# A nanobody at the surface of a polyketide cyclase

The starting design is a nanobody that rests its three CDR loops and part of its framework against a polyketide cyclase from Sphingomonadales. All structures and binding effects here are computed, and would take experiments to confirm.

Target: MRVSSVFEADPQRVWDLVRRSDTLDFVASPILAFHPHDGAFPETWAGGRYRASLRLFGIIPLGSQTIGIEFPEGAEGMVLRDNGSGHLAKTWDHWIFIRPAPGGRTHYTDRIDVAAGILTPFVLAFARFFYAHRQRRWRRLLRG

Starting nanobody: EVQLVESGGGLVQAGGSLRLSCVASGITSSSIAMAWYRQPPGNERDWVATIFFGLPYYADSVKGRFTVSRDNAKNTLYLQMNSLEPEDTATYYCWDGDYDIWGQGTLVTVSS

Predicted complex (target, then binder):
Amino acid sequence: MRVSSVFEADPQRVWDLVRRSDTLDFVASPILAFHPHDGAFPETWAGGRYRASLRLFGIIPLGSQTIGIEFPEGAEGMVLRDNGSGHLAKTWDHWIFIRPAPGGRTHYTDRIDVAAGILTPFVLAFARFFYAHRQRRWRRLLRG
Amino acid sequence: EVQLVESGGGLVQAGGSLRLSCVASGITSSSIAMAWYRQPPGNERDWVATIFFGLPYYADSVKGRFTVSRDNAKNTLYLQMNSLEPEDTATYYCWDGDYDIWGQGTLVTVSS
């Protein structure tokens, strides 16, 4: 599954922001909240695995999720991968592609591979809505 | 331009009822997610209830007393509030998740 937008910002600014952990909080709000199990997330994502509890609308527990941050070697351009897993979705493999667009803008793509067994169609419907929401939140973040 | 306008707030005695409305204008299709939040005086904004993919969800503090519903033909979200308590006193805000917009709020005051 893919969701893409063109942002009115240069690719380096989008890349700097996507690597910040508070960007996750901003773009997921208010649909999902991430509560780290081991203190706080680092200010800037490092490669590694981070456990978190998910809350729908900030309150409803959705179980644990592992955030698996990777910066793939050999990838062209600015690429961040969250190769995650959790209680409801055994695979939540999320790729972010940040590429130049005409006029100094950014072509931003979320690619998501989900495996949740019998629940996969429902999780995909949620994911399509959630990542479209995230990209609308990105536009708000980039305006100020 | 999409705008949300809440109405139906006011002063009510404890145990009473109110129905809030949130009218979405400038929308051409029904939103997947719409919600009610509230901000008690001097406190943070708290989630109250959501319609998400046509199904209602509630905070524990309001379950059984509040009912969220939506009229898709009118692009209107409702919150039926029964058995009101003084702790329900807050400004109630509507949120549309498809546009990520908030209304200006409607004040609900519950007197004891």

Numbering is sequential along each chain. The nanobody's Ile32, Ala33, Phe52 and Phe53 cover a hydrophobic stretch of target helix formed by Ala125, Phe126 and Phe129. Its Trp47, Thr50 and Tyr57 lie along target Phe57, Ile59 and Ile60, while its Tyr37 and Trp95 meet the target loop around Pro30. The rest of the CDR3 contact is largely polar, involving target His133, Arg136, Arg137 and Arg140.

## CDR3 and the arginine-rich helix

Trial 1, Asp98→Leu in CDR3, is predicted to be harmful. Asp98 makes a backbone hydrogen bond with target Arg136, and with leucine no reliable binding pose emerges. A greasy side chain may be a poor neighbor for this charged surface.

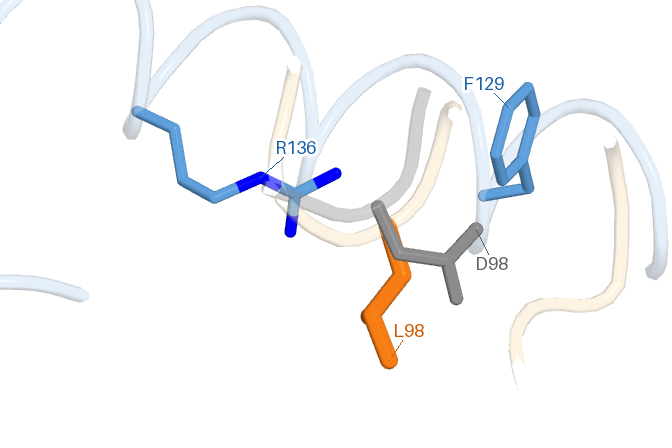
Asp98→Leu beside target Phe129 and Arg136, with the old side chain gray, the new one orange and target residues blue. Dashes in these pictures mark polar contacts in a single prediction; the description keeps to bonds found in a majority of the models.

Trial 2 combines Ile32→Trp, Tyr57→Thr and Gly97→Ala, and is expected to reduce affinity. The original residues touch target Phe129, Ile60 and Arg136, respectively. The variant cannot be placed with confidence, and the blame could lie in any of the three CDRs.

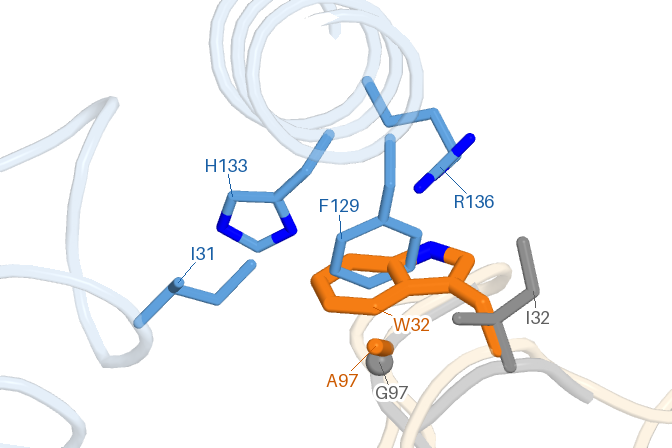
Ile32→Trp and Gly97→Ala laid onto the earlier pose, with target Ile31, Phe129, His133 and Arg136.

For Gly97→Leu, trial 3, the predicted effect is negative. Gly97 has a backbone hydrogen bond with target Arg136, whereas the leucine variant finds no settled position. The loop may need glycine's small size or unusual backbone freedom.

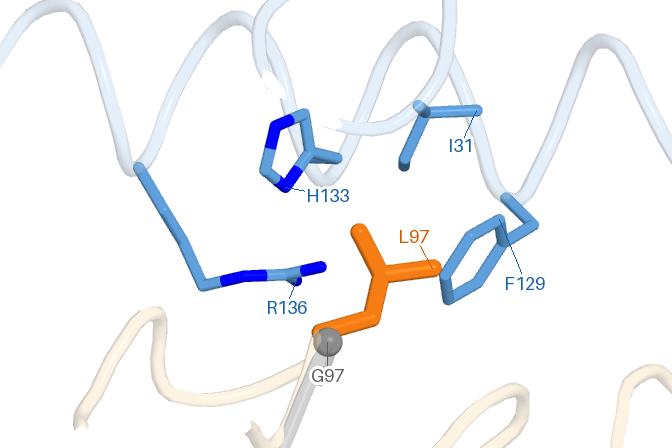
Gly97→Leu laid onto the earlier pose, with target Ile31, Phe129, His133 and Arg136.

Trial 4, with Tyr99→Gly, Asp100→Asn and Ile101→Val, is predicted to bind worse. Tyr99 and Ile101 make little or no contact, but Asp100 forms salt bridges with target Arg137 and Arg140. The lost charge is a plausible cause, though it is not isolated and the new pose is uncertain.

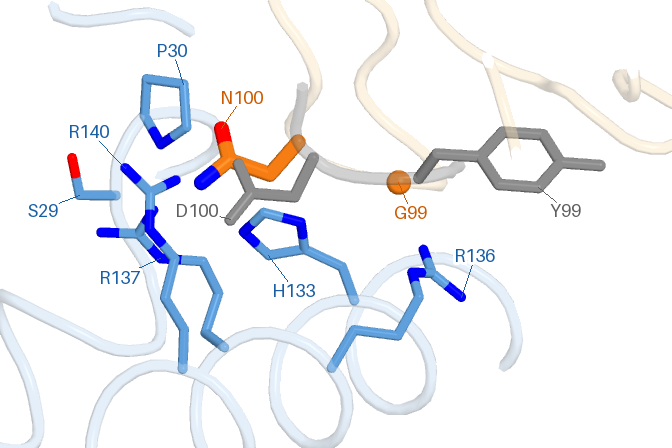
Asp100→Asn and Tyr99→Gly near target His133, Arg136, Arg137 and Arg140.

Gly97→Ala alone, in trial 5, is predicted to be deleterious. Adding just a methyl group where the backbone meets target Arg136 leaves no dependable pose, which strengthens the case for glycine. The starting design remains the current lead.

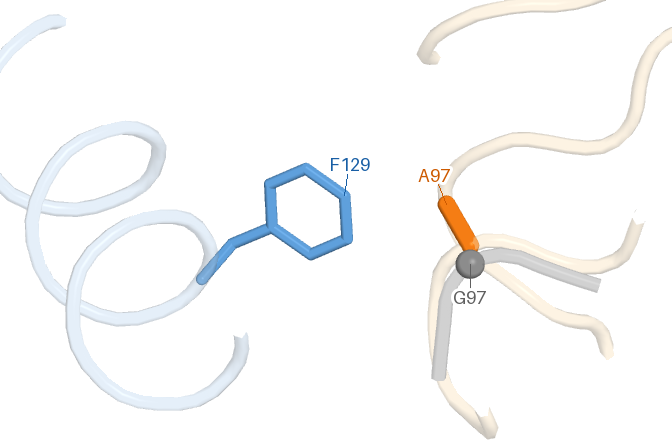
Gly97→Ala with target Phe129.

## The hydrophobic patch and its borders

Trial 6 makes Tyr57→Val in CDR2 and is expected to enhance affinity. Tyrosine leans on Ile60 in a target strand, while valine only grazes it, so the contacts do not explain the gain. This variant becomes the current lead.

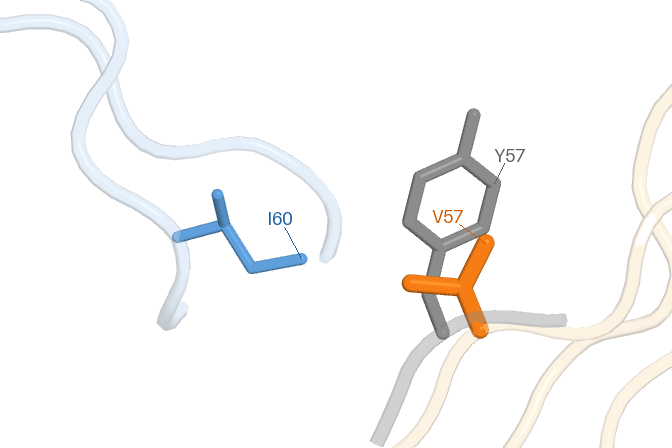
Tyr57→Val beside target Ile60.

In trial 7, Phe52→Leu, Gly97→Gln and Asp98→Ala are together predicted to be very harmful. The nanobody's Phe52 nestles among target Phe57, Phe126 and Phe129, and the other two residues make backbone hydrogen bonds with target Arg136. No convincing pose remains, perhaps because aromatic packing and loop shape both suffer.

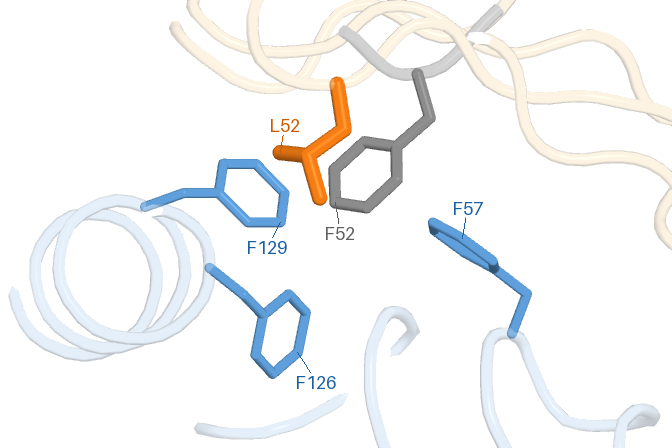
Phe52→Leu among target Phe57, Phe126 and Phe129.

Trial 8 brings Ala33→Val, Phe52→Gly and Trp95→Leu, and is predicted to bind far worse. It alters a contact with target Phe129 and removes two large rings, one from the target's phenylalanines and one from its Pro30 and Ile31. Lost packing is a likely cause, but the variant's placement is too uncertain to tell.

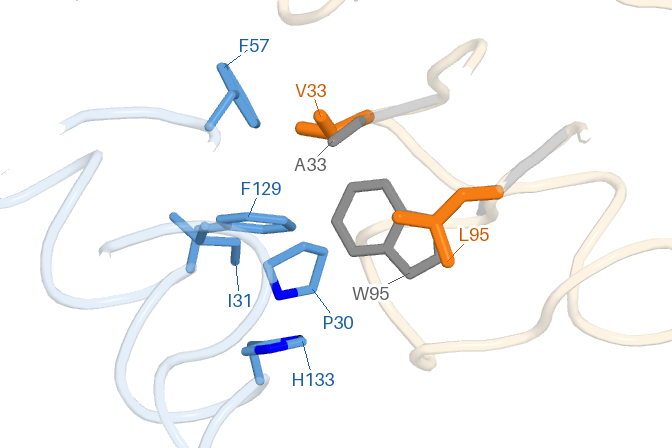
Trp95→Leu and Ala33→Val laid onto the earlier pose, with target Pro30, Ile31, Phe57, Phe129 and His133.

Trial 9 repeats Gly97→Leu, now alongside Val57, and the predicted effect is strongly negative. Once again, replacing the glycine next to target Arg136 leaves the complex without a clear arrangement.

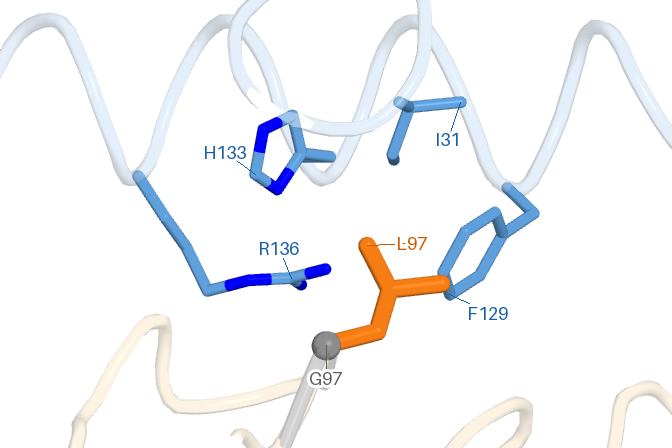
Gly97→Leu overlaid on the earlier pose, near target Ile31, Phe129, His133 and Arg136.

Ala33→Met in CDR1, trial 10, is predicted to be highly beneficial. Alanine reaches only target Phe129, while methionine also reaches target Ile31 and Phe57, suggesting that its flexible, nonpolar chain fills the space between them. Nearby, nanobody Trp95 picks up target His133 and nanobody Asp98 picks up target Phe129, although nanobody Phe52 loses target Phe57. Met33 joins the current lead.

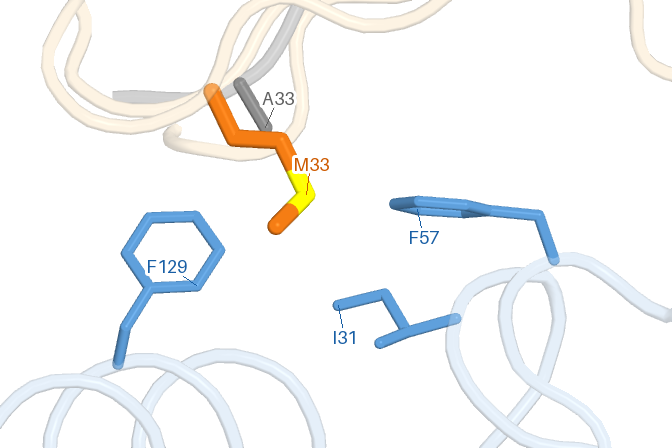
Ala33→Met with target Ile31, Phe57 and Phe129.

Trial 11, Thr50→Val in CDR2, is expected to reduce affinity. Threonine sits against target Phe57, but with valine the nanobody adopts a different pose, in which this position meets target Phe129. The side chains are similar in shape, so threonine's hydroxyl may matter.

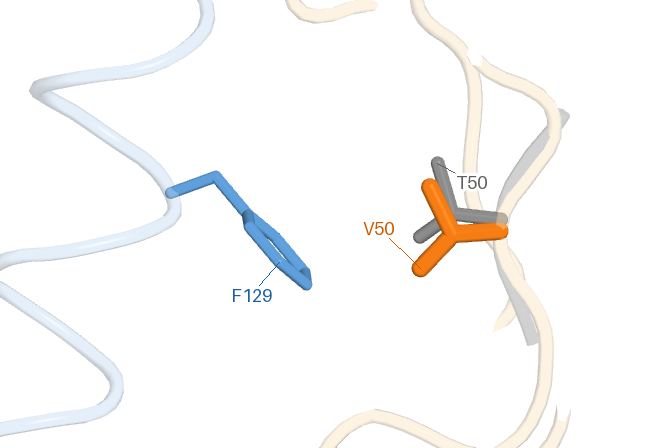
Thr50→Val near target Phe129, with the old binder laid onto the new pose.

## Around the helix and the proline loop

With Asp100→Trp, trial 12 is predicted to bind much worse. Aspartate lies against target His133 and pairs with target Arg137 and Arg140. A bulky, neutral ring cannot replace those salt bridges, which may be why no trustworthy pose appears.

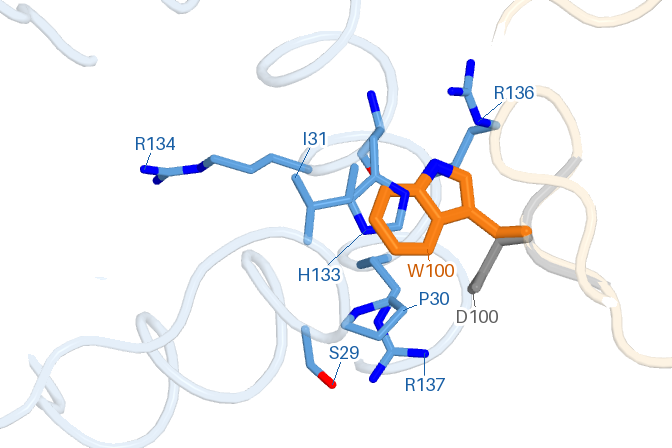
Asp100→Trp laid onto the earlier pose, with target residues including Pro30, His133, Arg136 and Arg137.

Trial 13 combines Thr50→Glu, Tyr99→Thr and Asp100→Asn, and its predicted effect is negative. The nanobody sits differently: Glu50 leaves target Phe57 for a salt bridge with target Arg51 and hydrogen bonds with target Ser64 and His87. Thr99 has no lasting contact, and Asn100 merely brushes target His37. The new polar contacts apparently do not repay the loss of the original arrangement.

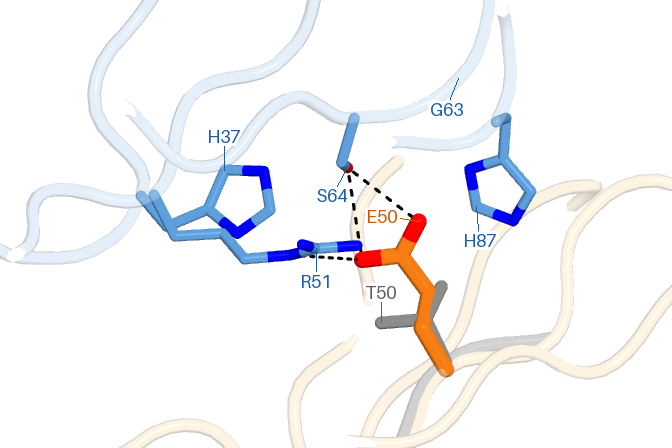
Thr50→Glu near target His37, Arg51, Ser64 and His87, with the old binder laid onto the new pose.

Tyr99→Asn, trial 14, is expected to reduce affinity sharply. Tyrosine only skims target Arg136, yet the asparagine variant has no well-defined pose. So slight a contact does not account for the loss.

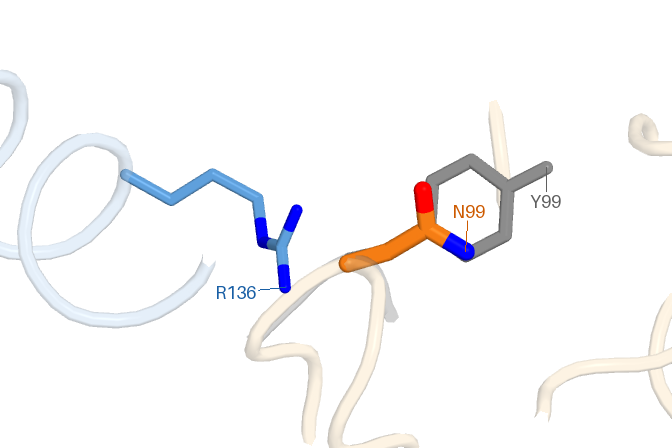
Tyr99→Asn laid onto the earlier pose, beside target Arg136.

Trial 15 makes Trp95→Tyr, Asp98→Asn and Tyr99→Glu in CDR3, and is predicted to be helpful. Tyr95 keeps target Pro30 but gives up target Ile31 and His133, Asn98 preserves the aspartate's contacts, and Glu99 forms a salt bridge with target Arg136. The backbone hydrogen bond of nanobody Gly97 shifts from target Arg136 to His133, while nanobody Phe52 and Phe53 gain packing with target Phe57 and Phe126, respectively. The new charge pair is an appealing explanation, but no mutation is tested alone. All three pass into the current lead.

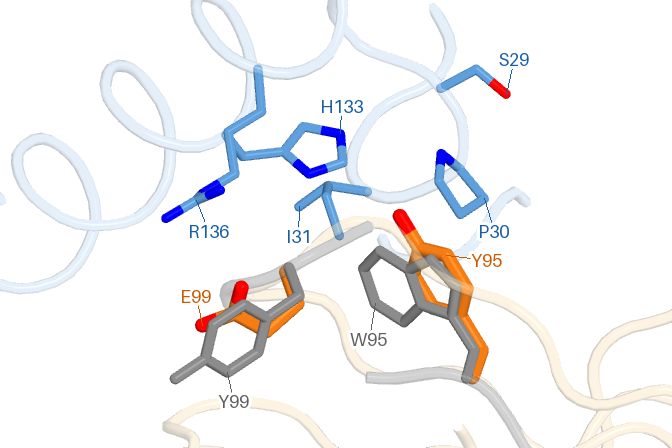
Trp95→Tyr and Tyr99→Glu with target Ser29, Pro30, Ile31, His133 and Arg136.

The reversal Met33→Ala, trial 16, is predicted to be deleterious. Alanine keeps target Phe129 but loses target Ile31 and Phe57, supporting the idea that methionine's value lies in its reach.

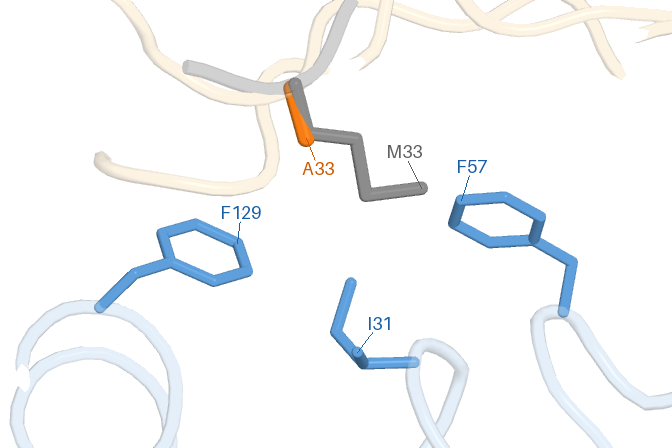
Met33→Ala with target Ile31, Phe57 and Phe129.

For Tyr95→Glu in trial 17, the predicted effect is large and negative. Tyrosine rests on target Pro30, and the glutamate variant cannot be reliably positioned. Aromatic rings pair well with proline, whereas a carboxylate probably pays a price for shedding water here.

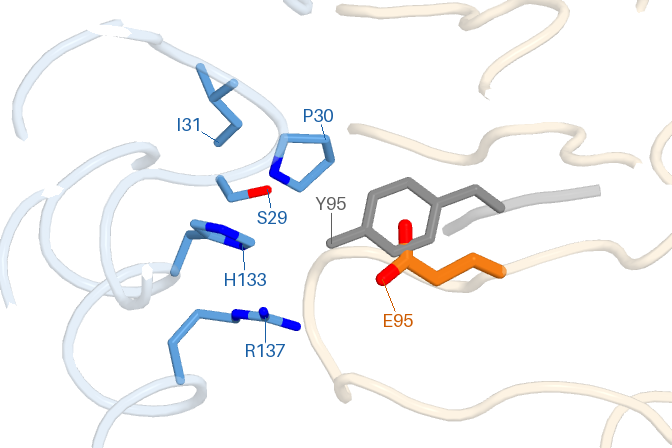
Tyr95→Glu near target Ser29, Pro30, Ile31, His133 and Arg137.

Trial 18, Asp100→Ser, is predicted to bind worse. Serine retains the backbone hydrogen bond with target Arg140 and adds a hydrogen bond to the backbone of target His133, but the salt bridges disappear. Nanobody Tyr37 and Tyr95 gain hydrogen bonds with target Pro30 and His133, respectively, while nanobody Gly97 loses its own. Charge seems to be worth more here than the added hydrogen bonds.

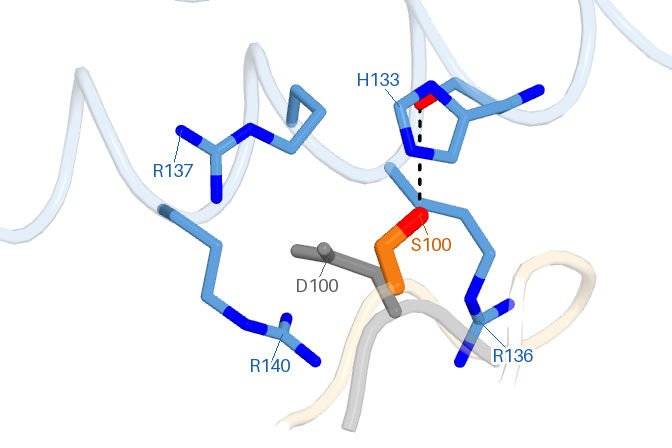
Asp100→Ser with target His133, Arg136, Arg137 and Arg140.

## The whole interface

The best design comes from trial 15 and carries Ala33→Met, Tyr57→Val, Trp95→Tyr, Asp98→Asn and Tyr99→Glu. It is predicted to bind far better than the start, with moderate confidence in the modelled interface.

Final nanobody: EVQLVESGGGLVQAGGSLRLSCVASGITSSSIMMAWYRQPPGNERDWVATIFFGLPVYADSVKGRFTVSRDNAKNTLYLQMNSLEPEDTATYYCYDGNEDIWGQGTLVTVSS

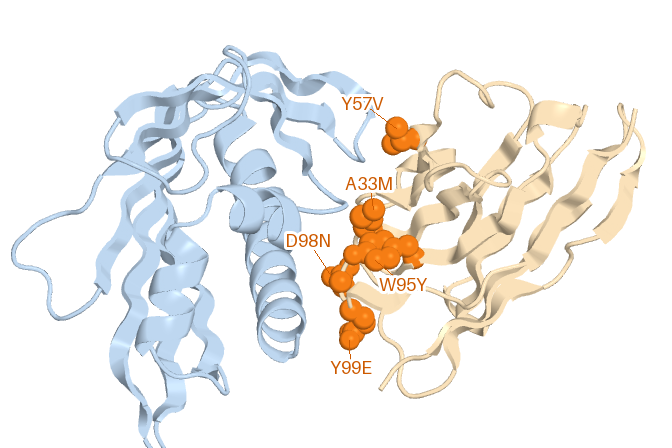
The final complex, with the target pale blue, the nanobody pale orange and side chains that differ from the start as orange spheres.

The predictions favor a binder that covers the target's hydrophobic patch and answers its arginines with negative charge. Over the patch, that means a long nonpolar side chain at nanobody position 33, with Trp47, Phe52 and Phe53 supplying aromatic packing and a ring at position 95 facing target Pro30. Threonine is preferred to valine at nanobody position 50, and valine to tyrosine at 57, for less evident reasons.

Along the helix, the predictions favor the nanobody's Gly97, a small polar residue at 98, and Asp100 paired with target Arg137 and Arg140. Glu99 suits target Arg136, though its support comes from a combined trial. They argue against adding a side chain at 97, placing leucine at 98 or asparagine at 99, shortening Met33, neutralizing Asp100, or putting an acid at 95.